# Reading a nanobody interface on a bacterial sulfur relay protein

This site mixes aromatic rings, polar loop residues and charges of both signs, so a binder must cover greasy surface without stranding the polar groups beside it. The target is a bacterial sulfur relay protein of the TusE/DsrC/DsvC family, and the binder is a nanobody. All structures and outcomes here come from prediction, not from experiment.

Target sequence: MAVIEYQGVSVAIDDDGYLAEPENWNEDVARAISENEGVGELTGDMMDVINFMRSYYKNYHSFPILNAVCKNVHQPQECVNEEFIDPLSAWKIAGLANPGEEVVSYLKR

Starting nanobody: QVQLQESGGGLVQAGGSLRLSCAVSGIIASDYVVYWYRQAPGKQRELVAIIDPDGDTDYADSAKGRFTISRDNTKNTVYLQMDNLKPEDTAVYYCNARYRRGDYWGQGTQVTVSS

Backbone model:
Amino acid sequence: MAVIEYQGVSVAIDDDGYLAEPENWNEDVARAISENEGVGELTGDMMDVINFMRSYYKNYHSFPILNAVCKNVHQPQECVNEEFIDPLSAWKIAGLANPGEEVVSYLKR
Amino acid sequence: QVQLQESGGGLVQAGGSLRLSCAVSGIIASDYVVYWYRQAPGKQRELVAIIDPDGDTDYADSAKGRFTISRDNTKNTVYLQMDNLKPEDTAVYYCNARYRRGDYWGQGTQVTVSS
């Protein structure tokens, strides 16, 4: 368990970088996690991806199909990999739970 | 009750094909995501293929070009077509359905590929 401090926001994360208290997620929390992941400043396009992932997870308890994310948020193909380090970093910034080793391996590509 | 039943596994020669089925019961709408996983003896379980309610798909690198996931919503069944099978594809294959907060698994079907 660690606490990250960023721009006046304190965020508890577990040892693997996942948000410890998912119910406390907001955009300021997302920015702190993004800095911790090395992704940097969250743009509006990046937030659209994050919000899509959060909505999808609410509906299916699943990650979205990466090929379809960019279409649904009206961005160029490969938007997730070009805006984030990898799809896993986007998942963590979205404040979503550790999805298990099989999915983590998939999301690191 | 949501139940998943895999079928279609068996013994096949290298280069051959099999089609696995995952029959889903207890969900009336086709609004669920299906994963195929596999686990070989002594190895970590790995994701193979994914299909969402809209029919969008993705694959692990090991499956691309050889495996095709599809769904038939009239039969509430998801398929994994496996072509050009190799001995390293030998594993128990599992389907997993995600619907709302539910996480449902089948019992698995054995695929054995002989050289």

Numbering is sequential along each chain, not by an antibody scheme. Target residues are identified as such, and all others belong to the binder. Each trial is made on, and compared with, the best design so far, called the reference.

## CDR2 and the base of CDR3

Trial 1 changes Asp56 to Ile, and predicted binding is essentially unchanged. Both side chains lie against the target's Ile65 and Ala68, so a greasier residue at this CDR2 position seems to add little. The starting design remains the reference.

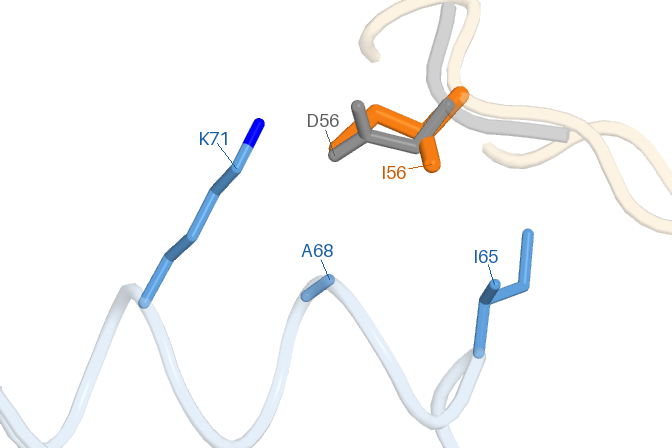
Asp56 to Ile beside target Ile65, Ala68 and Lys71, with the old side chain gray, the new one orange and target residues blue. In every panel, a dashed line is a polar contact in that particular model; only those that persist from model to model count as bonds in the text.

Trial 2 combines Tyr35 to Leu, Ile50 to Ala, Asp58 to Ser and Tyr59 to Lys. Predicted binding is far weaker, with no reliable placement of the binder. In the reference, Tyr35 hydrogen-bonds to target Ser62, Ile50 covers target Phe63, Ile65 and Tyr106, and Asp58 bonds to target Tyr106 and Arg109. Several supports change together, so none can be singled out.

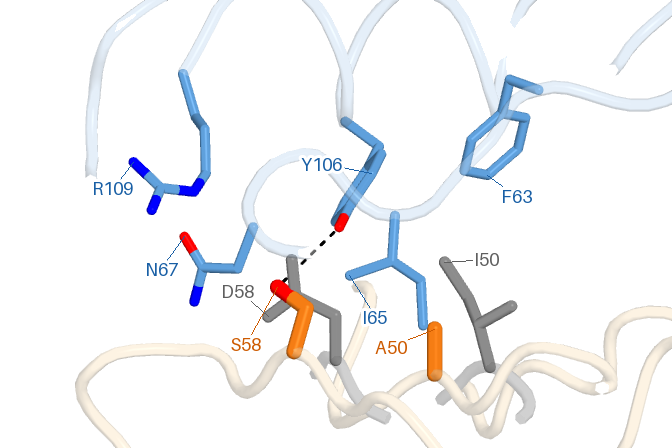
Asp58 to Ser and Ile50 to Ala near target Phe63, Ile65, Tyr106 and Arg109.

Trial 3, Ile50 to Leu with Arg98 to Trp, is predicted to destabilize the complex severely. No dependable pose emerges. Arg98 in CDR3 bonds to the backbone of target His61; a rigid indole may fit poorly there, or leucine's different branching may spoil the hydrophobic contact.

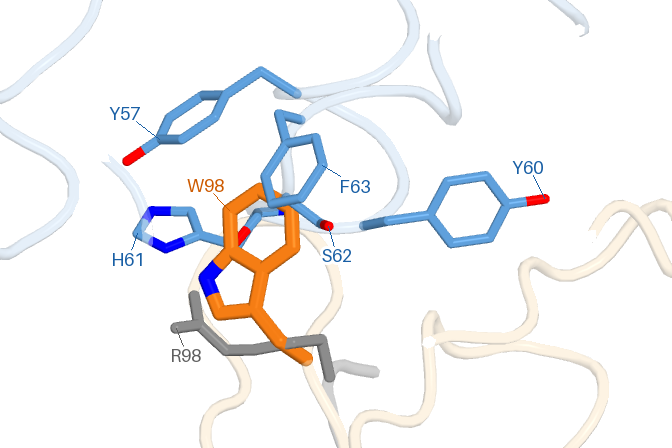
Arg98 to Trp, laid onto the earlier pose, near target Tyr60, His61 and Ser62.

Trial 4 pairs Asp56 to Ser with Arg98 to Thr and is predicted to boost binding. Thr98 bonds to the backbone of target Tyr60 instead of His61, and Arg100 settles against target Asn59. Ser56 only grazes the target, while Tyr35 and Ile50 leave target Phe63. A short polar residue may seat CDR3 better, though neither edit is isolated. This becomes the reference.

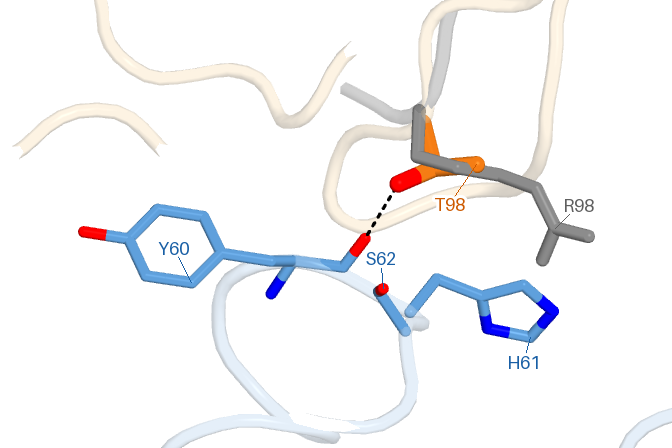
Arg98 to Thr beside target Tyr60, His61 and Ser62.

Trial 5 makes Asp52 to Leu, Ser56 to Trp, Asp58 to Tyr and Gly102 to Asp. Predicted binding falls sharply, and the pose becomes uncertain. Tyr58 cannot reproduce the salt bridge to target Arg109, and the added bulk could crowd CDR2 against target Ile65.

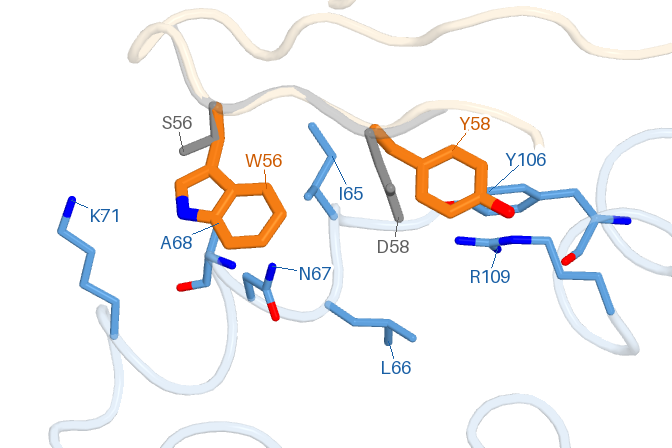
Asp58 to Tyr and Ser56 to Trp, laid onto the earlier pose, near target Ile65, Lys71, Tyr106 and Arg109.

## CDR3 and CDR1 along the target's loop

In trial 6, Tyr99 to Leu is predicted to diminish binding greatly. The backbone hydrogen bonds from positions 98 and 99 to target Tyr60 both disappear, although packing on target Phe63 returns. In this setting, the side chain apparently influences how the CDR3 main chain meets the target.

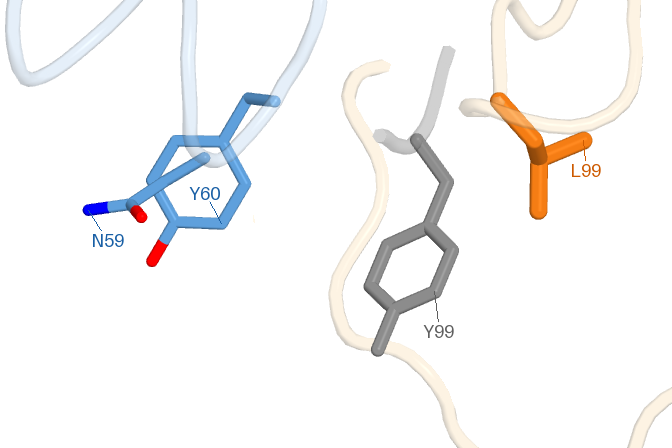
Tyr99 to Leu near target Asn59 and Tyr60.

Trial 7 introduces Tyr35 to Trp and Thr57 to Ile; predicted binding is much weaker. The binder has no trustworthy pose. Thr57 hardly meets the target, whereas Tyr35 bonds to target Ser62, which makes the larger ring the likelier, though unproven, cause.

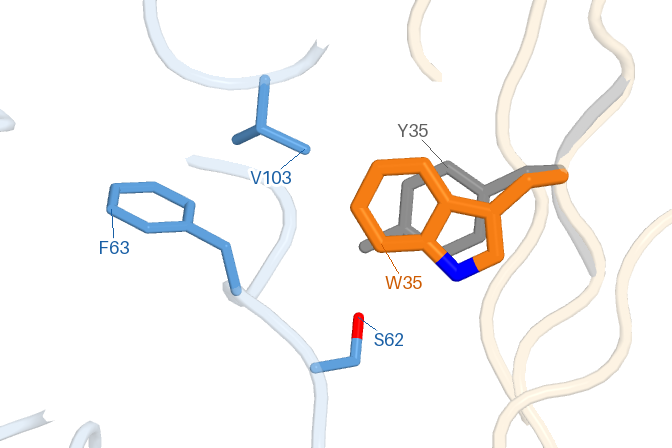
Tyr35 to Trp, laid onto the earlier pose, near target Ser62, Phe63 and Val103.

Trial 8, Arg101 to Lys, is predicted to stabilize the complex. Neither CDR3 residue makes a lasting target contact. Elsewhere, Leu47 picks up target Val103 and Arg100 leaves target Asn59, but these shifts offer no clear explanation. Lys101 joins the reference.

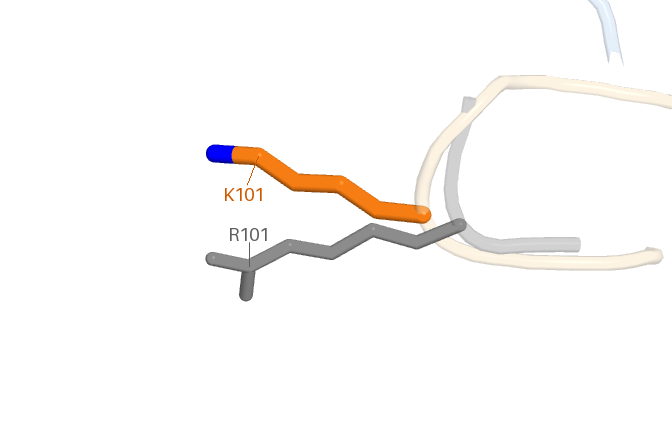
Arg101 to Lys, with no target residue close enough to draw.

With Val33 to Gln and Asp58 to Leu, trial 9 has far weaker predicted binding. No convincing pose remains. Val33 in CDR1 nestles against target Tyr56, Tyr60 and Ser62, where a longer polar chain may be unwelcome, and Leu58 cannot hydrogen-bond to target Tyr106.

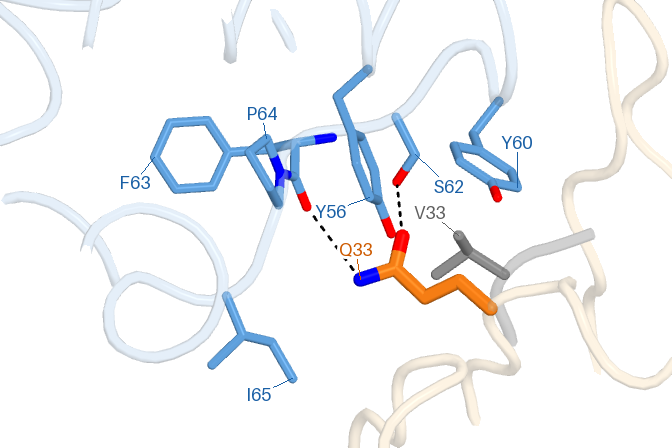
Val33 to Gln among target Tyr56, Tyr60, Ser62 and Phe63.

## The edges of the contact

Trial 10 combines Ile28 to Thr, Ser56 to Asp, Thr98 to Gln and Asp103 to Glu, and is predicted to diminish binding. Asp56 gains a salt bridge to target Lys71, but Gln98 lacks threonine's bond to the target Tyr60 backbone, and Val33 loses target Tyr56. Positions 28 and 103 stay off the interface. The new charge pair does not appear to cover the losses.

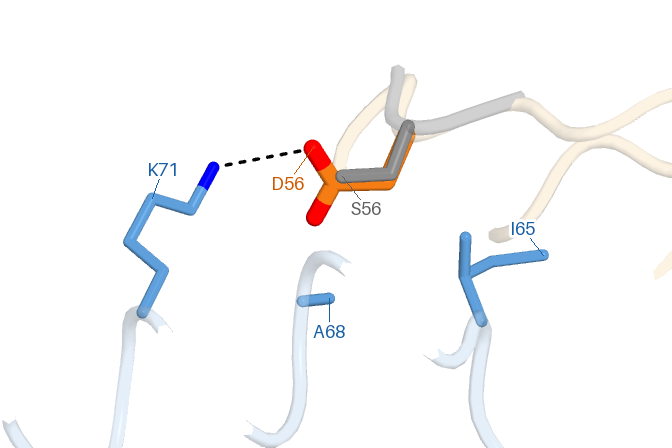
Ser56 to Asp beside target Ile65, Ala68 and Lys71.

Trial 11 changes Arg100 to Gly, and predicted binding is much weaker. Arg100 only brushes target Lys58, Asn59 and Tyr60, while glycine actually gains a backbone bond to target Asn59. Leu47 loses target Val103, but the contacts do not account for so large a drop.

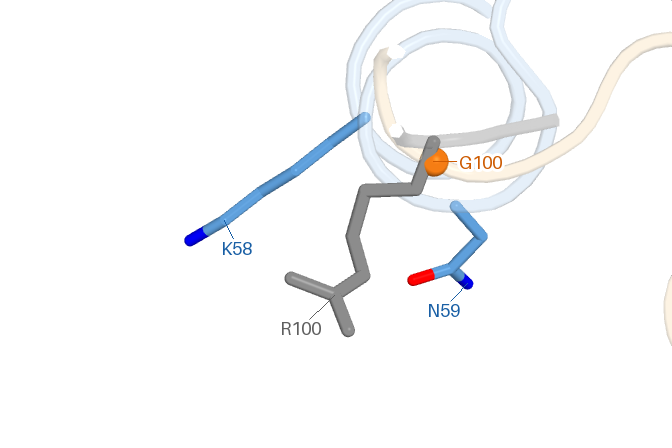
Arg100 to Gly near target Lys58 and Asn59.

Ser56 to Asp alone, in trial 12, is predicted to destabilize the complex. Aspartate adds contact with target Ala68 but forms no salt bridge here. Packing on target Phe63 returns, and Leu47 again loses target Val103. An unpaired carboxylate beside nonpolar residues may carry a cost.

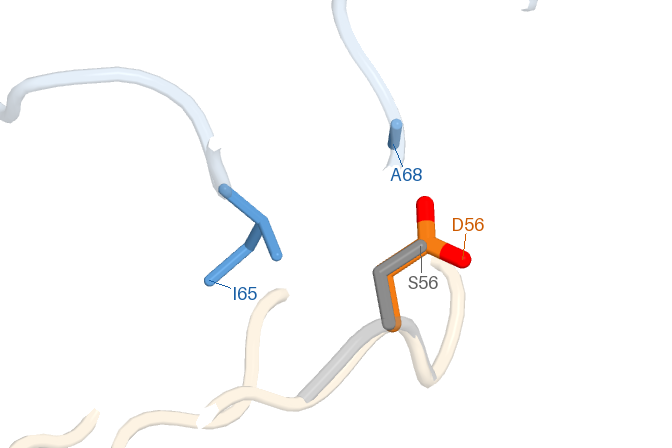
Ser56 to Asp next to target Ile65 and Ala68.

Trial 13 tests Pro53 to Ala, which is predicted to diminish binding drastically. The model no longer settles on a pose. Proline rests against target Tyr60 and restricts the CDR2 backbone, so alanine probably gives up both contact surface and loop shape.

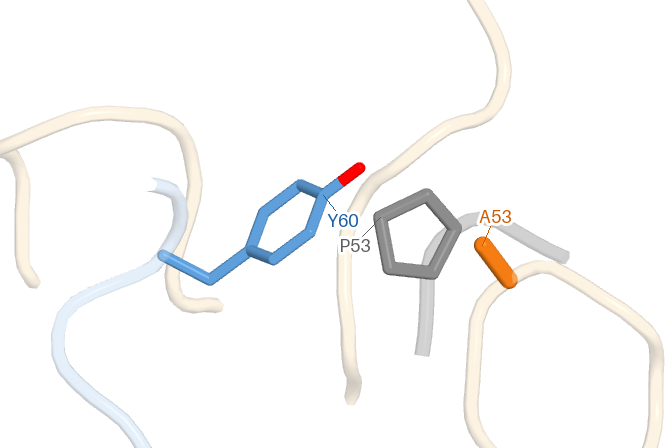
Pro53 to Ala beside target Tyr60.

## The hydrophobic patch and its polar border

Trial 14 brings together Tyr35 to His, Ser56 to Asp, Tyr59 to Phe and Tyr99 to Leu. Predicted binding is stronger. His35 keeps the bond to target Ser62 and joins Leu47 and Ile50 on target Phe63, while Leu47 leaves target Val103 and Ile50 leaves target Tyr106. Asp56 pairs with target Lys71, the backbones of Thr57 and Phe59 bond to target Asn67 and Arg109, and Leu99 keeps the backbone bond to target Tyr60.

Asp56 and Leu99 each fare poorly alone, so their effects depend on context. The smaller ring at 35 may permit a closer fit, but no trial isolates it. All four edits enter the reference.

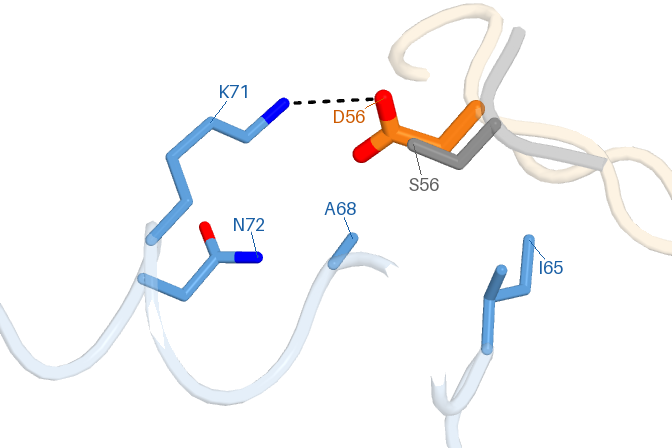
Ser56 to Asp near target Ile65, Ala68, Lys71 and Asn72.

Trial 15, Arg100 to Gly with Gly102 to Ser, leaves predicted binding about the same. Glycine keeps the backbone bond to target Asn59 but loses arginine's side-chain contacts there, and the Leu99 bond to target Tyr60 also goes. Relief of repulsion from target Lys58 may compensate. Both the reference and position 102 differ from trial 11, so the milder result has no single explanation. The reference stands.

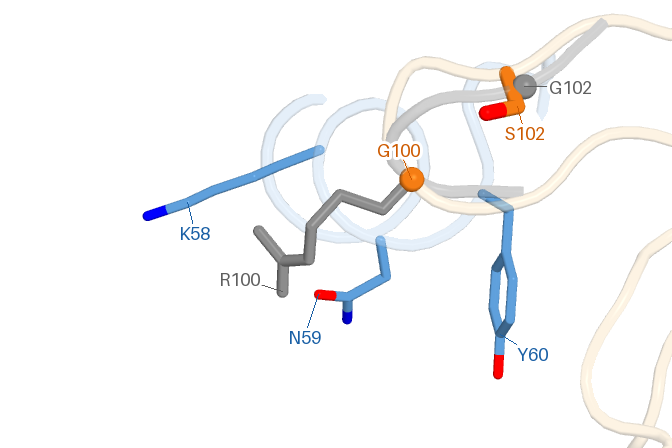
Arg100 to Gly and Gly102 to Ser near target Lys58, Asn59 and Tyr60.

Trial 16 makes Asp31 to Gly, Ile50 to Val, Ile51 to Leu and Asp58 to Glu, and is predicted to destabilize the complex. Val50 retains its partners. Glu58 keeps the salt bridge to target Arg109 but loses the hydrogen bond to target Tyr106; the Asp52 bond to target Tyr56 and the Thr57 bond to target Asn67 also break. Length may matter as well as charge at 58.

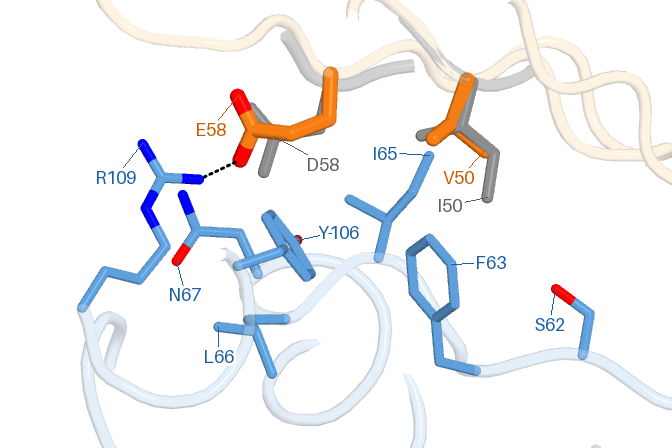
Asp58 to Glu and Ile50 to Val near target Phe63, Ile65, Tyr106 and Arg109.

For trial 17, with Asp31 to Ile, Ile51 to Phe, Asp58 to Phe and Phe59 to Trp, predicted binding is far weaker. Phe58 touches target Ile65 and Tyr106 but cannot form aspartate's polar bonds, and Trp59 loses target Arg109. His35, Leu47 and Ile50 all leave target Phe63, suggesting that the added bulk displaces the patch.

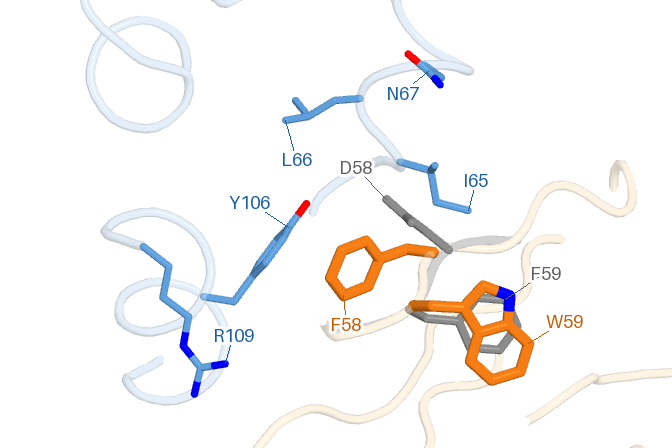
Asp58 to Phe and Phe59 to Trp near target Ile65, Asn67, Tyr106 and Arg109.

Trial 18, Leu99 to Gly, is predicted to diminish binding. The backbone bond to target Tyr60 survives, but CDR2 contacts shift: Thr57 and Asp58 lose target Asn67, while Ile50 regains target Tyr106. A more flexible CDR3 may hold the binder less precisely.

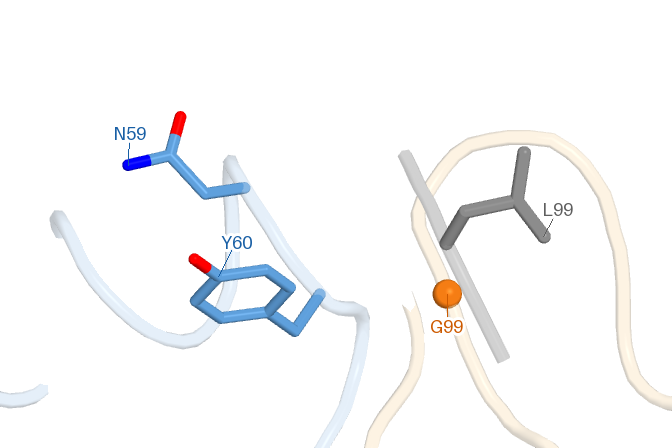
Leu99 to Gly near target Asn59 and Tyr60.

## What this target asks of a binder

The best design comes from trial 14, and its predicted binding is far stronger than the start's, with a confidently modelled interface. It carries His35, Phe59, Thr98, Leu99 and Lys101, with position 56 back at Asp.

Final nanobody: QVQLQESGGGLVQAGGSLRLSCAVSGIIASDYVVHWYRQAPGKQRELVAIIDPDGDTDFADSAKGRFTISRDNTKNTVYLQMDNLKPEDTAVYYCNATLRKGDYWGQGTQVTVSS

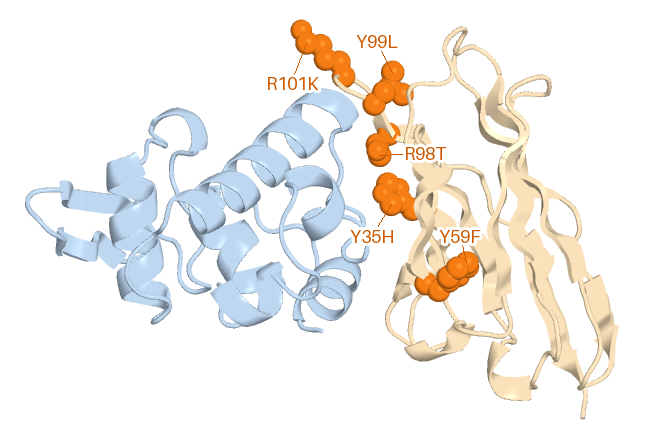
The final complex, with the target pale blue, the binder pale orange and side chains that differ from the start as orange spheres.

The predictions favor a compact nonpolar center: Val33 and Pro53 against target Tyr60, and Leu47 and Ile50 over target Phe63, with His35 bonding to target Ser62. In CDR3, they favor a short polar Thr98 and a backbone that bonds to target Asn59 and Tyr60. Around the edge, Asp58 serves target Tyr106 and Arg109, framework Arg45 pairs with target Glu102, and Asp56 appears best placed when it reaches target Lys71.

They disfavor removing Pro53 or placing glycine at 99. Designs that replace Asp58 or put tryptophan in the interface also fare poorly, although those edits are only tested in combination.